# An antibody Fv against the strands and loops of GroES

A leucine sits on a strand of the bacterial co-chaperonin GroES, a greasy side chain in a neighbourhood of lysines and glutamates. That surface was the target for an antibody Fv, which was altered trial by trial, each variant being compared with the best design so far, the parent. Every structure and outcome here was predicted by computation, and none was checked by experiment.

Target: MANIKPLGARVLVKRIEAEAISSGGIVLPDTAKEKPQEAEVLSLGTGGKDDKGAAIEFTVKVGDKVLISKYGGTEVKIDGQAVLIISESDLLGIGRGKSES

Starting Fv: VH: DVQLQESGPSLVKPSQTLSLTCSVTGDSTSVFIWSWIRKFPGNRLEYMGYVNIIGMTFYNPSLKSRISITRDTSKNQYYLDLNSVTTEDTATYYCANLNLDYWGQGTLVTVSA VL: DIVLTQSPATLSVTPGNSVSLSCRASQSVGRHLHWYQQKSHESPRLLIKYASERESGIPSRFRGRGRGTRFRLSINSVETEDFGMYFCQQDKNQNTTFGGGTKLEIK

Predicted starting complex, target first:
């Protein structure tokens, strides 16, 4: 599959694998499975204007570590890699220090 | 932690292609974008570009017609090809992650007739 | 390209004294300015990220400040292990650039 450019205010991220199961092999309860996950931003979307006509300005950049909801975005497989297309507004935080406000 | 090691020839003749390999070992499961940087004699650093785990690239515009960065994720190896080199390409070449907090030890490449 | 200009090019200091290194950007980089140390025969080492955040393991005598186009790295009570090259680097956009460096040497 050719590389995919996310549309609008979406970004392409790769989930950073963390323990899905506790160190003792215990399956975590459903509420624990809803905990946020870390990801690295691989690509920014096309940008453009939001639904109110304002220019989209990304607050993240390629290489940022971000926090995402487990249920956010759409997973796709590209070149054997599971990657996630997600709206920037669904990102929960940025892990590599604070952005300029 | 992640360890990076550059490898390749230390001497390249003008007009040839400089080809280097970055081998990544250790726990690299949280890093998906890999860069090449070079340091010229006189301590000037130049960012060359990156490739991510699905093959998307960025190249420094000053190098764009000559540079190719590729990967083999099954080997956890990342490759730099720099075409049509001149003596001005003599430098120490580093691989690093995109955020530049993991660096290889560097390899000196001399371009000389 | 965003040009980073470091000054001075060389700074001679007696251990125990304090120094301040300058980095100026040709256009605003916000807080996307980082500082590296490189000693002879070593790879660059990240000291300060996002203008003022010390990387893990970096001594508190290293302090960064600035925003926009003007940045400084301060080293209080320089130790002998601190001598070497210091570079600023910006990554506001994909085309990362580096300053020309400041050499910190023993007086």
């Amino acid at each position: 599959m050719a590389n995919i450019k996310p549309l609008g205010a979406r970004v392409l991220v790769k989930r950073i694998e963390a323990e899905a199961i506790s160190s003792g092999g215990i399956v975590l309860p459903d509420t624990a499975k809803e905990k946020p996950q870390e990801a690295e931003v691989l690509s920014l979307g096309t940008g453009g204007k939001d639904d109110k006509g304002a220019a989209i300005e990304f607050t993240v950049k390629v290489g940022d570590k971000v926090l995402i909801s487990k249920y956010g975005g759409t997973e796709v497989k590209i070149d054997g890699q599971a990657v996630l297309i997600i709206s920037e507004s669904d990102l929960l935080g940025i892990g590599r220090g604070k952005s300029e406000s | 932690d992640v360890q990076l090691q550059e490898s390749g020839p230390s001497l390249v003749k003008p007009s040839q292609t400089l080809s280097l390999t970055c081998s990544v070992t250790g726990d690299s499961t949280s890093v998906f974008i890999w860069s090449w940087i070079r340091k010229f004699p006189g301590n000037r650093l130049e960012y060359m570009g990156y490739v991510n785990i699905i093959g998307m690239t960025f190249y420094n515009p000053s190098l764009k017609s000559r540079i190719s960065i590729t990967r083999d994720t099954s080997k956890n190896q990342y490759y730099l090809d720099l075409n049509s080199v001149t003596t001005e390409d003599t430098a120490t070449y580093y691989c690093a992650n995109l955020n530049l907090d993991y660096w290889g030890q560097g390899t000196l490449v001399t371009v000389s007739a | 390209d965003i040009v980073l200009t470091q000054s001075p090019a060389t700074l001679s200091v007696t251990p125990g004294n304090s120094v301040s290194l300058s980095c100026r950007a040709s256009q605003s980089v916000g807080r996307h300015l980082h500082w590296y140390q490189q000693k002879s025969h070593e790879s660059p080492r990240l000291l300060i990220k996002y203008a003022s955040e010390r990387e893990s393991g970096i001594p508190s005598r290293f302090r960064g400040r600035g925003r926009g186009t003007r940045f400084r790295l301060s080293i209080n009570s320089v130790e002998t292990e601190d001598f070497g090259m210091y570079f600023c680097q910006q990554d506001k956009n994909q085309n990362t650039t580096f300053g020309g460096g400041t050499k910190l040497e023993i007086k």

Heavy- and light-chain residues carry H: and L:, and target residues have no prefix. Numbering runs sequentially along each chain and follows no antibody scheme.

## Trial 1: H:I33→R + H:N99→W

H:I33, in CDR-H1, rested against E40 and that leucine, L42. H:N99, in CDR-H3, hydrogen-bonded to R96 and the backbone of G63. The double mutant was predicted to have far lower affinity. It found no reliable docking position. Both replacements were bulkier and could have crowded the interface, but their effects could not be separated.

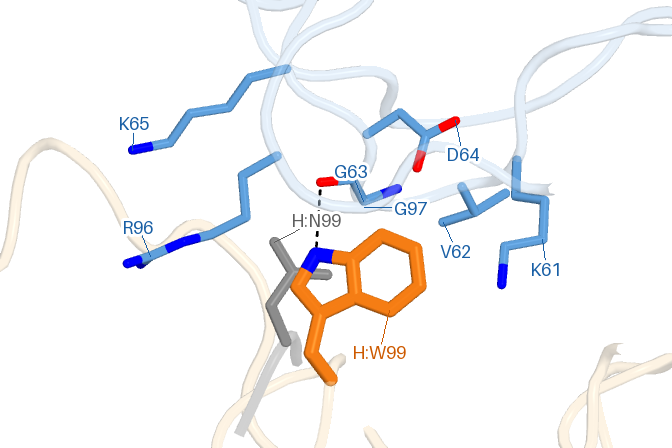
H:N99→W near G63, K65 and R96, with the old side chain gray, the new one orange and target residues blue. Dashes in these pictures mark polar contacts in a single prediction; some don't hold up in repeat predictions, and the text doesn't count them.

## Trial 2: H:I33→F + L:H32→D

An aromatic ring replaced the isoleucine beside E40 and L42, and aspartate replaced the CDR-L1 histidine that lay against K61. If tested, this pair would be expected to finish far behind the parent. No convincing complex formed. An acid near a lysine looked sensible, but any benefit was invisible in this combination.

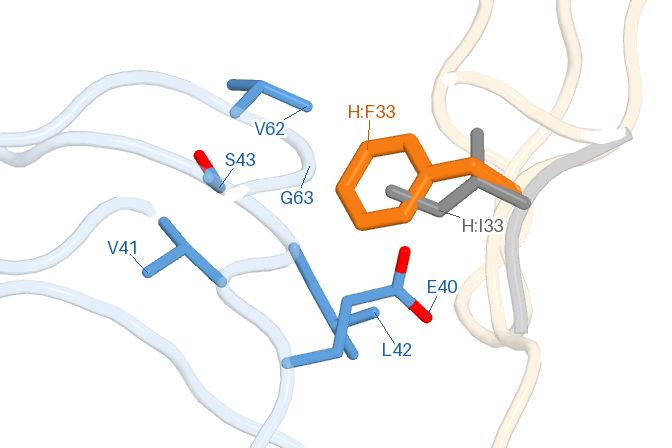
H:I33→F overlaid on the parent's pose, near E40, L42 and V62.

## Trial 3: H:S30→W + L:E53→H

H:S30 touched I16, and its backbone hydrogen-bonded to K65. L:E53, in CDR-L2, had no persistent partner. The variant behaved as a severely compromised binder in the prediction. Its placement became uncertain. Tryptophan may have been too large for the serine's spot, though the light-chain change could also have been responsible.

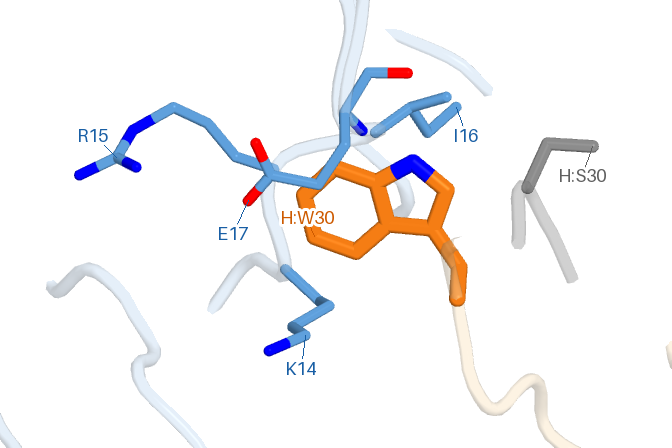
H:S30→W overlaid on the parent's pose, beside K14, R15, I16 and E17.

## Trial 4: H:I33→L

The isoleucine against E40 and L42 became its isomer. With this change, the complex was predicted to be about as stable as before. Leucine touched the same residues, which suggested that an aliphatic group of this size fitted with either branching pattern. The parent kept isoleucine.

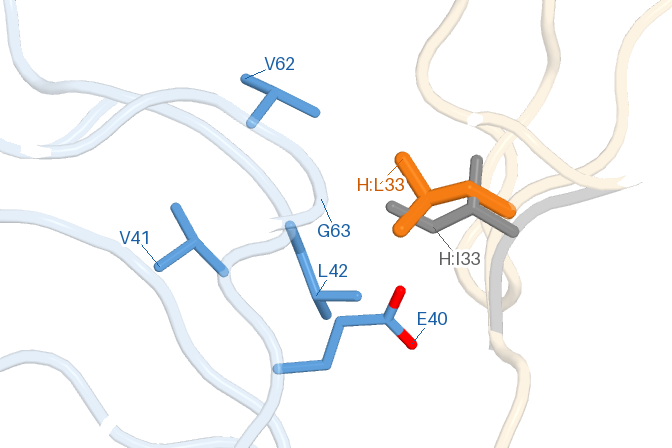
H:I33→L with E40, V41, L42, V62 and G63.

## Trial 5: H:F32→E

H:F32, in CDR-H1, lay across K14, R15, I16 and E40, with a backbone hydrogen bond to E40. Glutamate was predicted to leave the Fv less able to bind. It preserved that bond and the contacts with K14 and E40, but lost R15 and I16. The ring had probably covered nonpolar surface that a carboxylate could not, and the new charge sat close to the acidic E40.

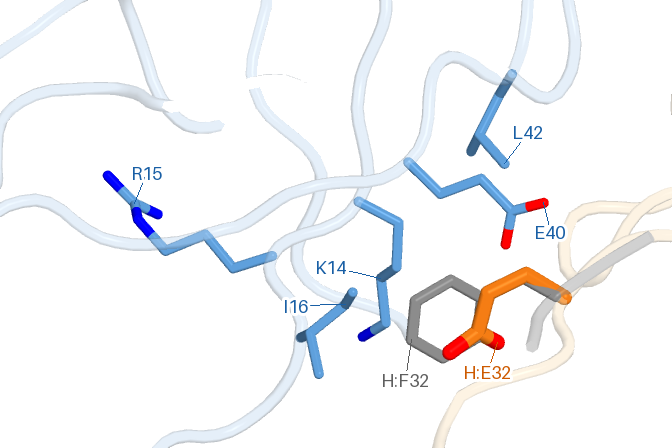
H:F32→E among K14, R15, I16, E40 and L42.

## Trial 6: H:I33→F

Phenylalanine alone now replaced the isoleucine next to E40 and L42. The modelled grip loosened drastically. No dependable pose remained, so this change was enough by itself to account for trial 2. Since leucine had been tolerated, the likely trouble was the size and rigidity of the ring.

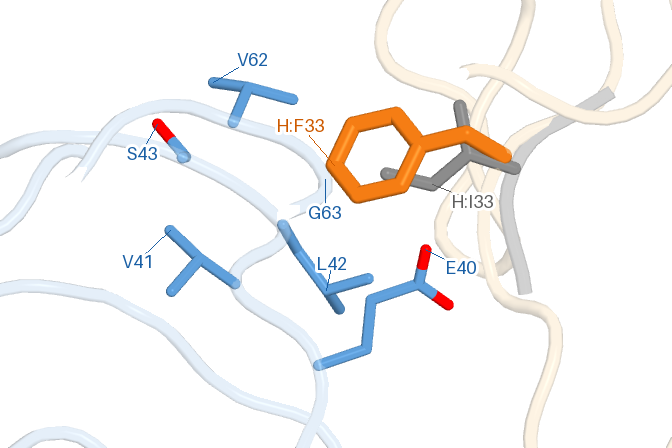
H:I33→F overlaid on the parent's pose, facing E40, L42, S43 and V62.

## Trial 7: H:I53→K

H:I53, in CDR-H2, leaned on Q81. The lysine mutant fell among the strongly affinity-reducing predictions. It could not be docked with any certainty. A plausible reason was that it traded a compact hydrophobic group for a positive charge in the vicinity of K14.

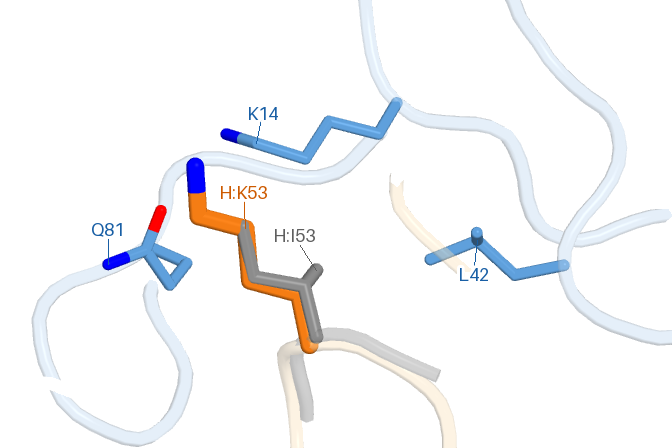
H:I53→K near K14, L42 and Q81.

## Trial 8: H:T29→I + H:F32→M

H:T29 only grazed I16 and E17, while H:F32 covered K14, R15, I16 and E40. The pair was expected to trail the parent by a wide margin. The Fv had no well-defined position on the target. Flexible methionine may have been a poor substitute for a flat ring, but the isoleucine could not be cleared of blame.

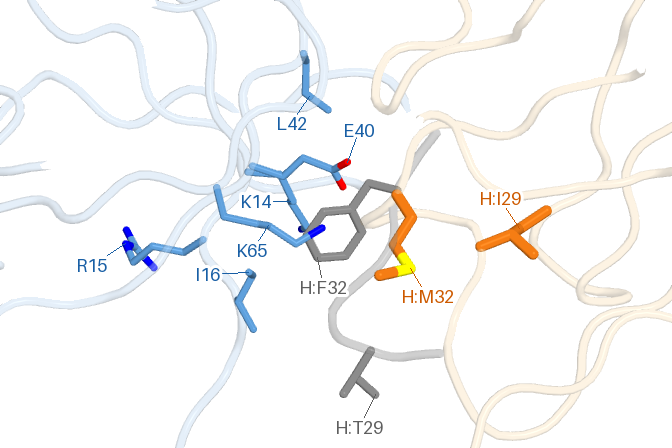
H:T29→I + H:F32→M overlaid on the parent's pose, with K14, I16, E40 and K65.

## Trial 9: H:S30→M + H:M56→N

H:S30 contacted I16 and K65, and H:M56, in CDR-H2, rested on S43. This variant was modelled as a poorer binder. H:M30 made no lasting contact, and H:N56 merely brushed A2, N3, I4 and S43. H:I54 picked up L12, but that apparently did not compensate for the looser contact at the altered positions.

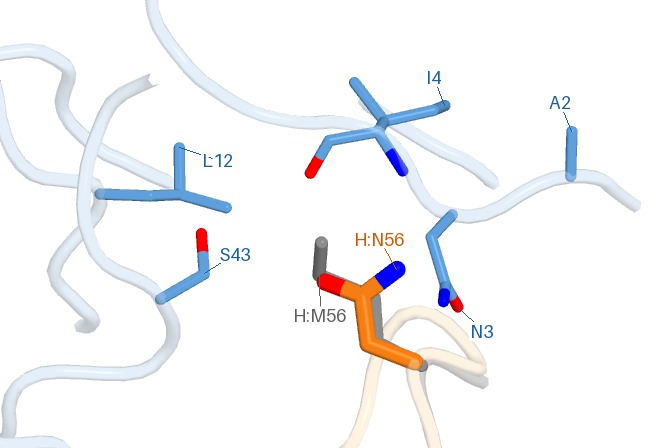
H:M56→N near A2, N3, I4, L12 and S43.

## Trial 10: H:N99→H

Histidine replaced the asparagine that hydrogen-bonded to R96 and the G63 backbone. Given this change, the complex was predicted to be more stable, and the variant became the parent. H:H99 kept the backbone bond and also lay against G63, while giving up R96. Elsewhere, H:S30 slipped away from I16, H:I33 left E40, and H:F32 lost its backbone bond to E40.

A small, flat ring that still donates a hydrogen bond may have suited the exposed backbone of a glycine. With so much lost, however, the contacts did not fully explain the gain.

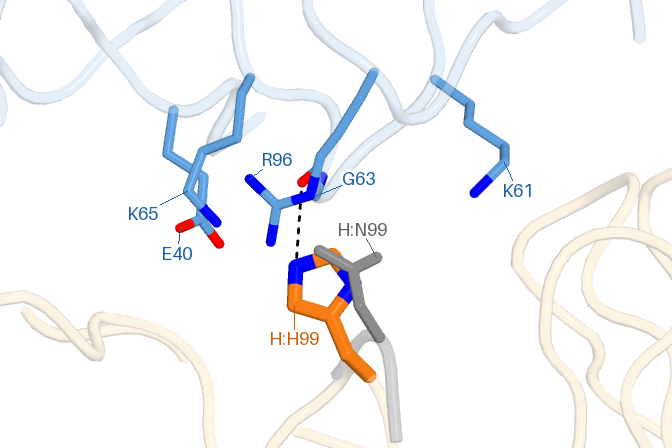
H:N99→H with E40, K61, G63, K65 and R96.

## Trial 11: H:M56→I

In the new parent, H:M56 still lay against S43. Isoleucine was predicted to leave the Fv about equally able to bind. It only skimmed I4, L12 and S43, while H:N52 met L42, H:I54 met L12 and L:Y50 met R96. Those gains may have offset its shorter reach. Methionine was retained.

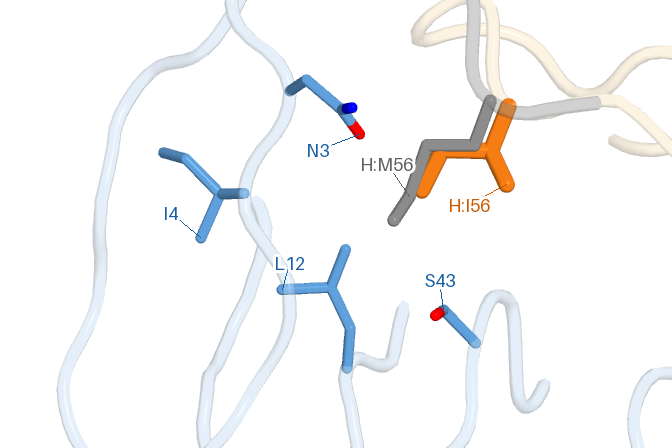
H:M56→I near N3, I4, L12 and S43.

## Trial 12: H:Y50→L

H:Y50, at the start of CDR-H2, sat against V62. Leucine greatly weakened the predicted hold on the target. It no longer made a consistent contact. The tyrosine's length was probably needed to reach the valine, and its ring may also have supported the neighbouring loops.

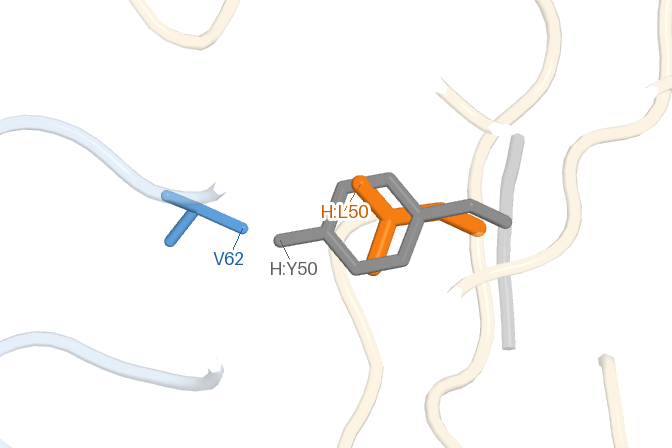
H:Y50→L and the target's V62.

## Trial 13: L:G30→D

L:G30, in CDR-L1, made only glancing contact with E100 and S101 at the target's C terminus. The aspartate mutant was predicted to be affinity-neutral and was not carried forward. L:D30 stayed clear of the target. H:H99 gained hydrogen bonds to E40 and K98 and a contact with G97, while L:D91 lost its salt bridge to K61. This peripheral position seemed to matter little.

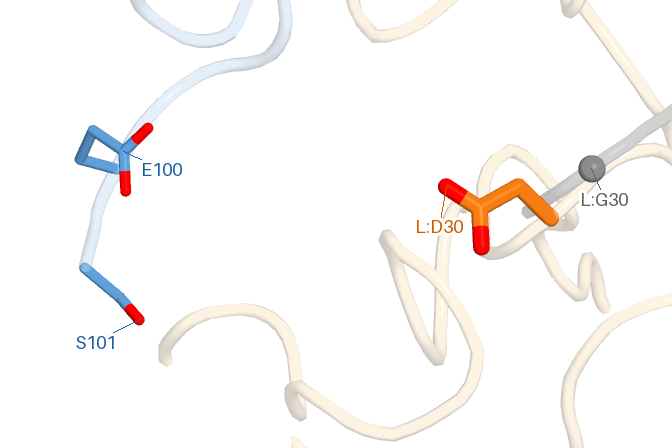
L:G30→D near E100 and S101.

## Trial 14: H:I33→R

H:I33, by now touching only L42, became arginine with no accompanying change. The variant was expected to rank far below the parent. No credible binding pose emerged. Although E40 was nearby, a long charged side chain apparently could not occupy this hydrophobic spot. The same change might explain trial 1, leaving the effect of H:W99 unknown.

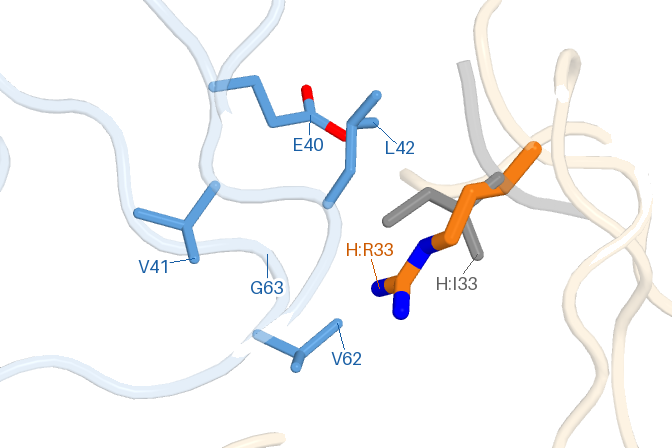
H:I33→R with E40, V41, L42, V62 and G63.

## Trial 15: H:F32→K + L:R31→I

H:F32 lay on K14, I16 and E40, and L:R31 just brushed E100 and S101. The computed result was a much weaker binder. H:K32 kept K14 and E40 but lost I16, L:I31 grazed R96, and H:N52 gained L42. The loss of I16 echoed the glutamate variant and pointed to the missing ring, although removing an arginine near E100 might have contributed.

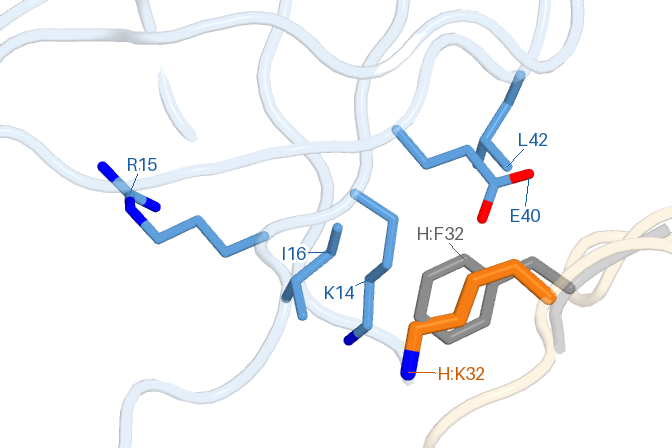
H:F32→K among K14, R15, I16, E40 and L42.

## Trial 16: H:T29→K + H:S30→N

In this parent H:T29 had no regular contact, and H:S30 lightly touched I16 and E40. With both changes, the complex was predicted to be more stable, and both were kept. H:K29 lay along E17, while H:N30 touched I16 and E17 and hydrogen-bonded to the E17 backbone. H:M56 gained N3, H:H99 gained contact and a hydrogen bond with G97, and the L:D91 salt bridge to K61 was lost.

The amide could bond to exposed loop backbone in a way that methionine could not, and lysine suited an acidic neighbour, though no salt bridge appeared. Either change, or both, could have produced the gain.

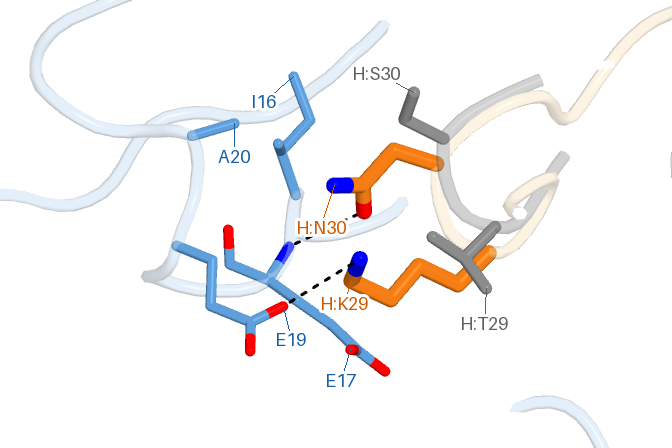
H:T29→K + H:S30→N beside I16, E17, E19 and A20.

## The resulting Fv

The best design carried H:T29→K + H:S30→N + H:N99→H. It was predicted to bind far better than the starting Fv, with a confidently modelled interface.

Final Fv: VH: DVQLQESGPSLVKPSQTLSLTCSVTGDSKNVFIWSWIRKFPGNRLEYMGYVNIIGMTFYNPSLKSRISITRDTSKNQYYLDLNSVTTEDTATYYCANLHLDYWGQGTLVTVSA VL: DIVLTQSPATLSVTPGNSVSLSCRASQSVGRHLHWYQQKSHESPRLLIKYASERESGIPSRFRGRGRGTRFRLSINSVETEDFGMYFCQQDKNQNTTFGGGTKLEIK

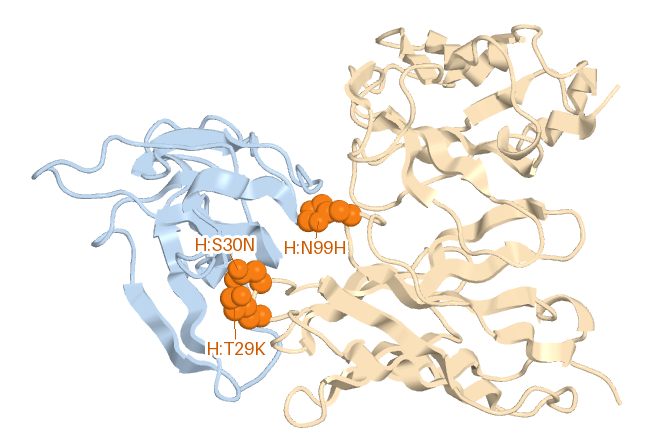
The whole final complex, with the target pale blue, the binder pale orange and side chains that differ from the start as orange spheres.

## What the predictions favored on GroES

The core of the interface called for closely fitted, largely nonpolar side chains: phenylalanine at H:32 over K14, I16, E40 and L42, isoleucine or leucine at H:33 against L42, tyrosine at H:50 reaching V62, and isoleucine at H:53 beside K14 and Q81. H:I54 on L12, I78 and Q81, H:L98 on V62 and the H:R71 salt bridge to D79 supported this core but were never varied.

The loops favored polar groups able to meet exposed backbone, namely histidine at H:99 for G63 and G97, and asparagine at H:30, together with lysine at H:29, for E17. In the final model L:H34, L:Y36, L:K49 and L:Y50 gathered around K98, and L:E53 paired with R96 while lying near the like-charged E100, though the value of these contacts was not isolated. H:56 tolerated isoleucine and L:30 tolerated aspartate, without gain.

The predictions argued against a ring at H:33, against leucine at H:50, and against putting charge into the core. Despite all the charged residues on this face of GroES, every variant with a charged side chain at H:32, H:33 or H:53 was predicted to bind less well.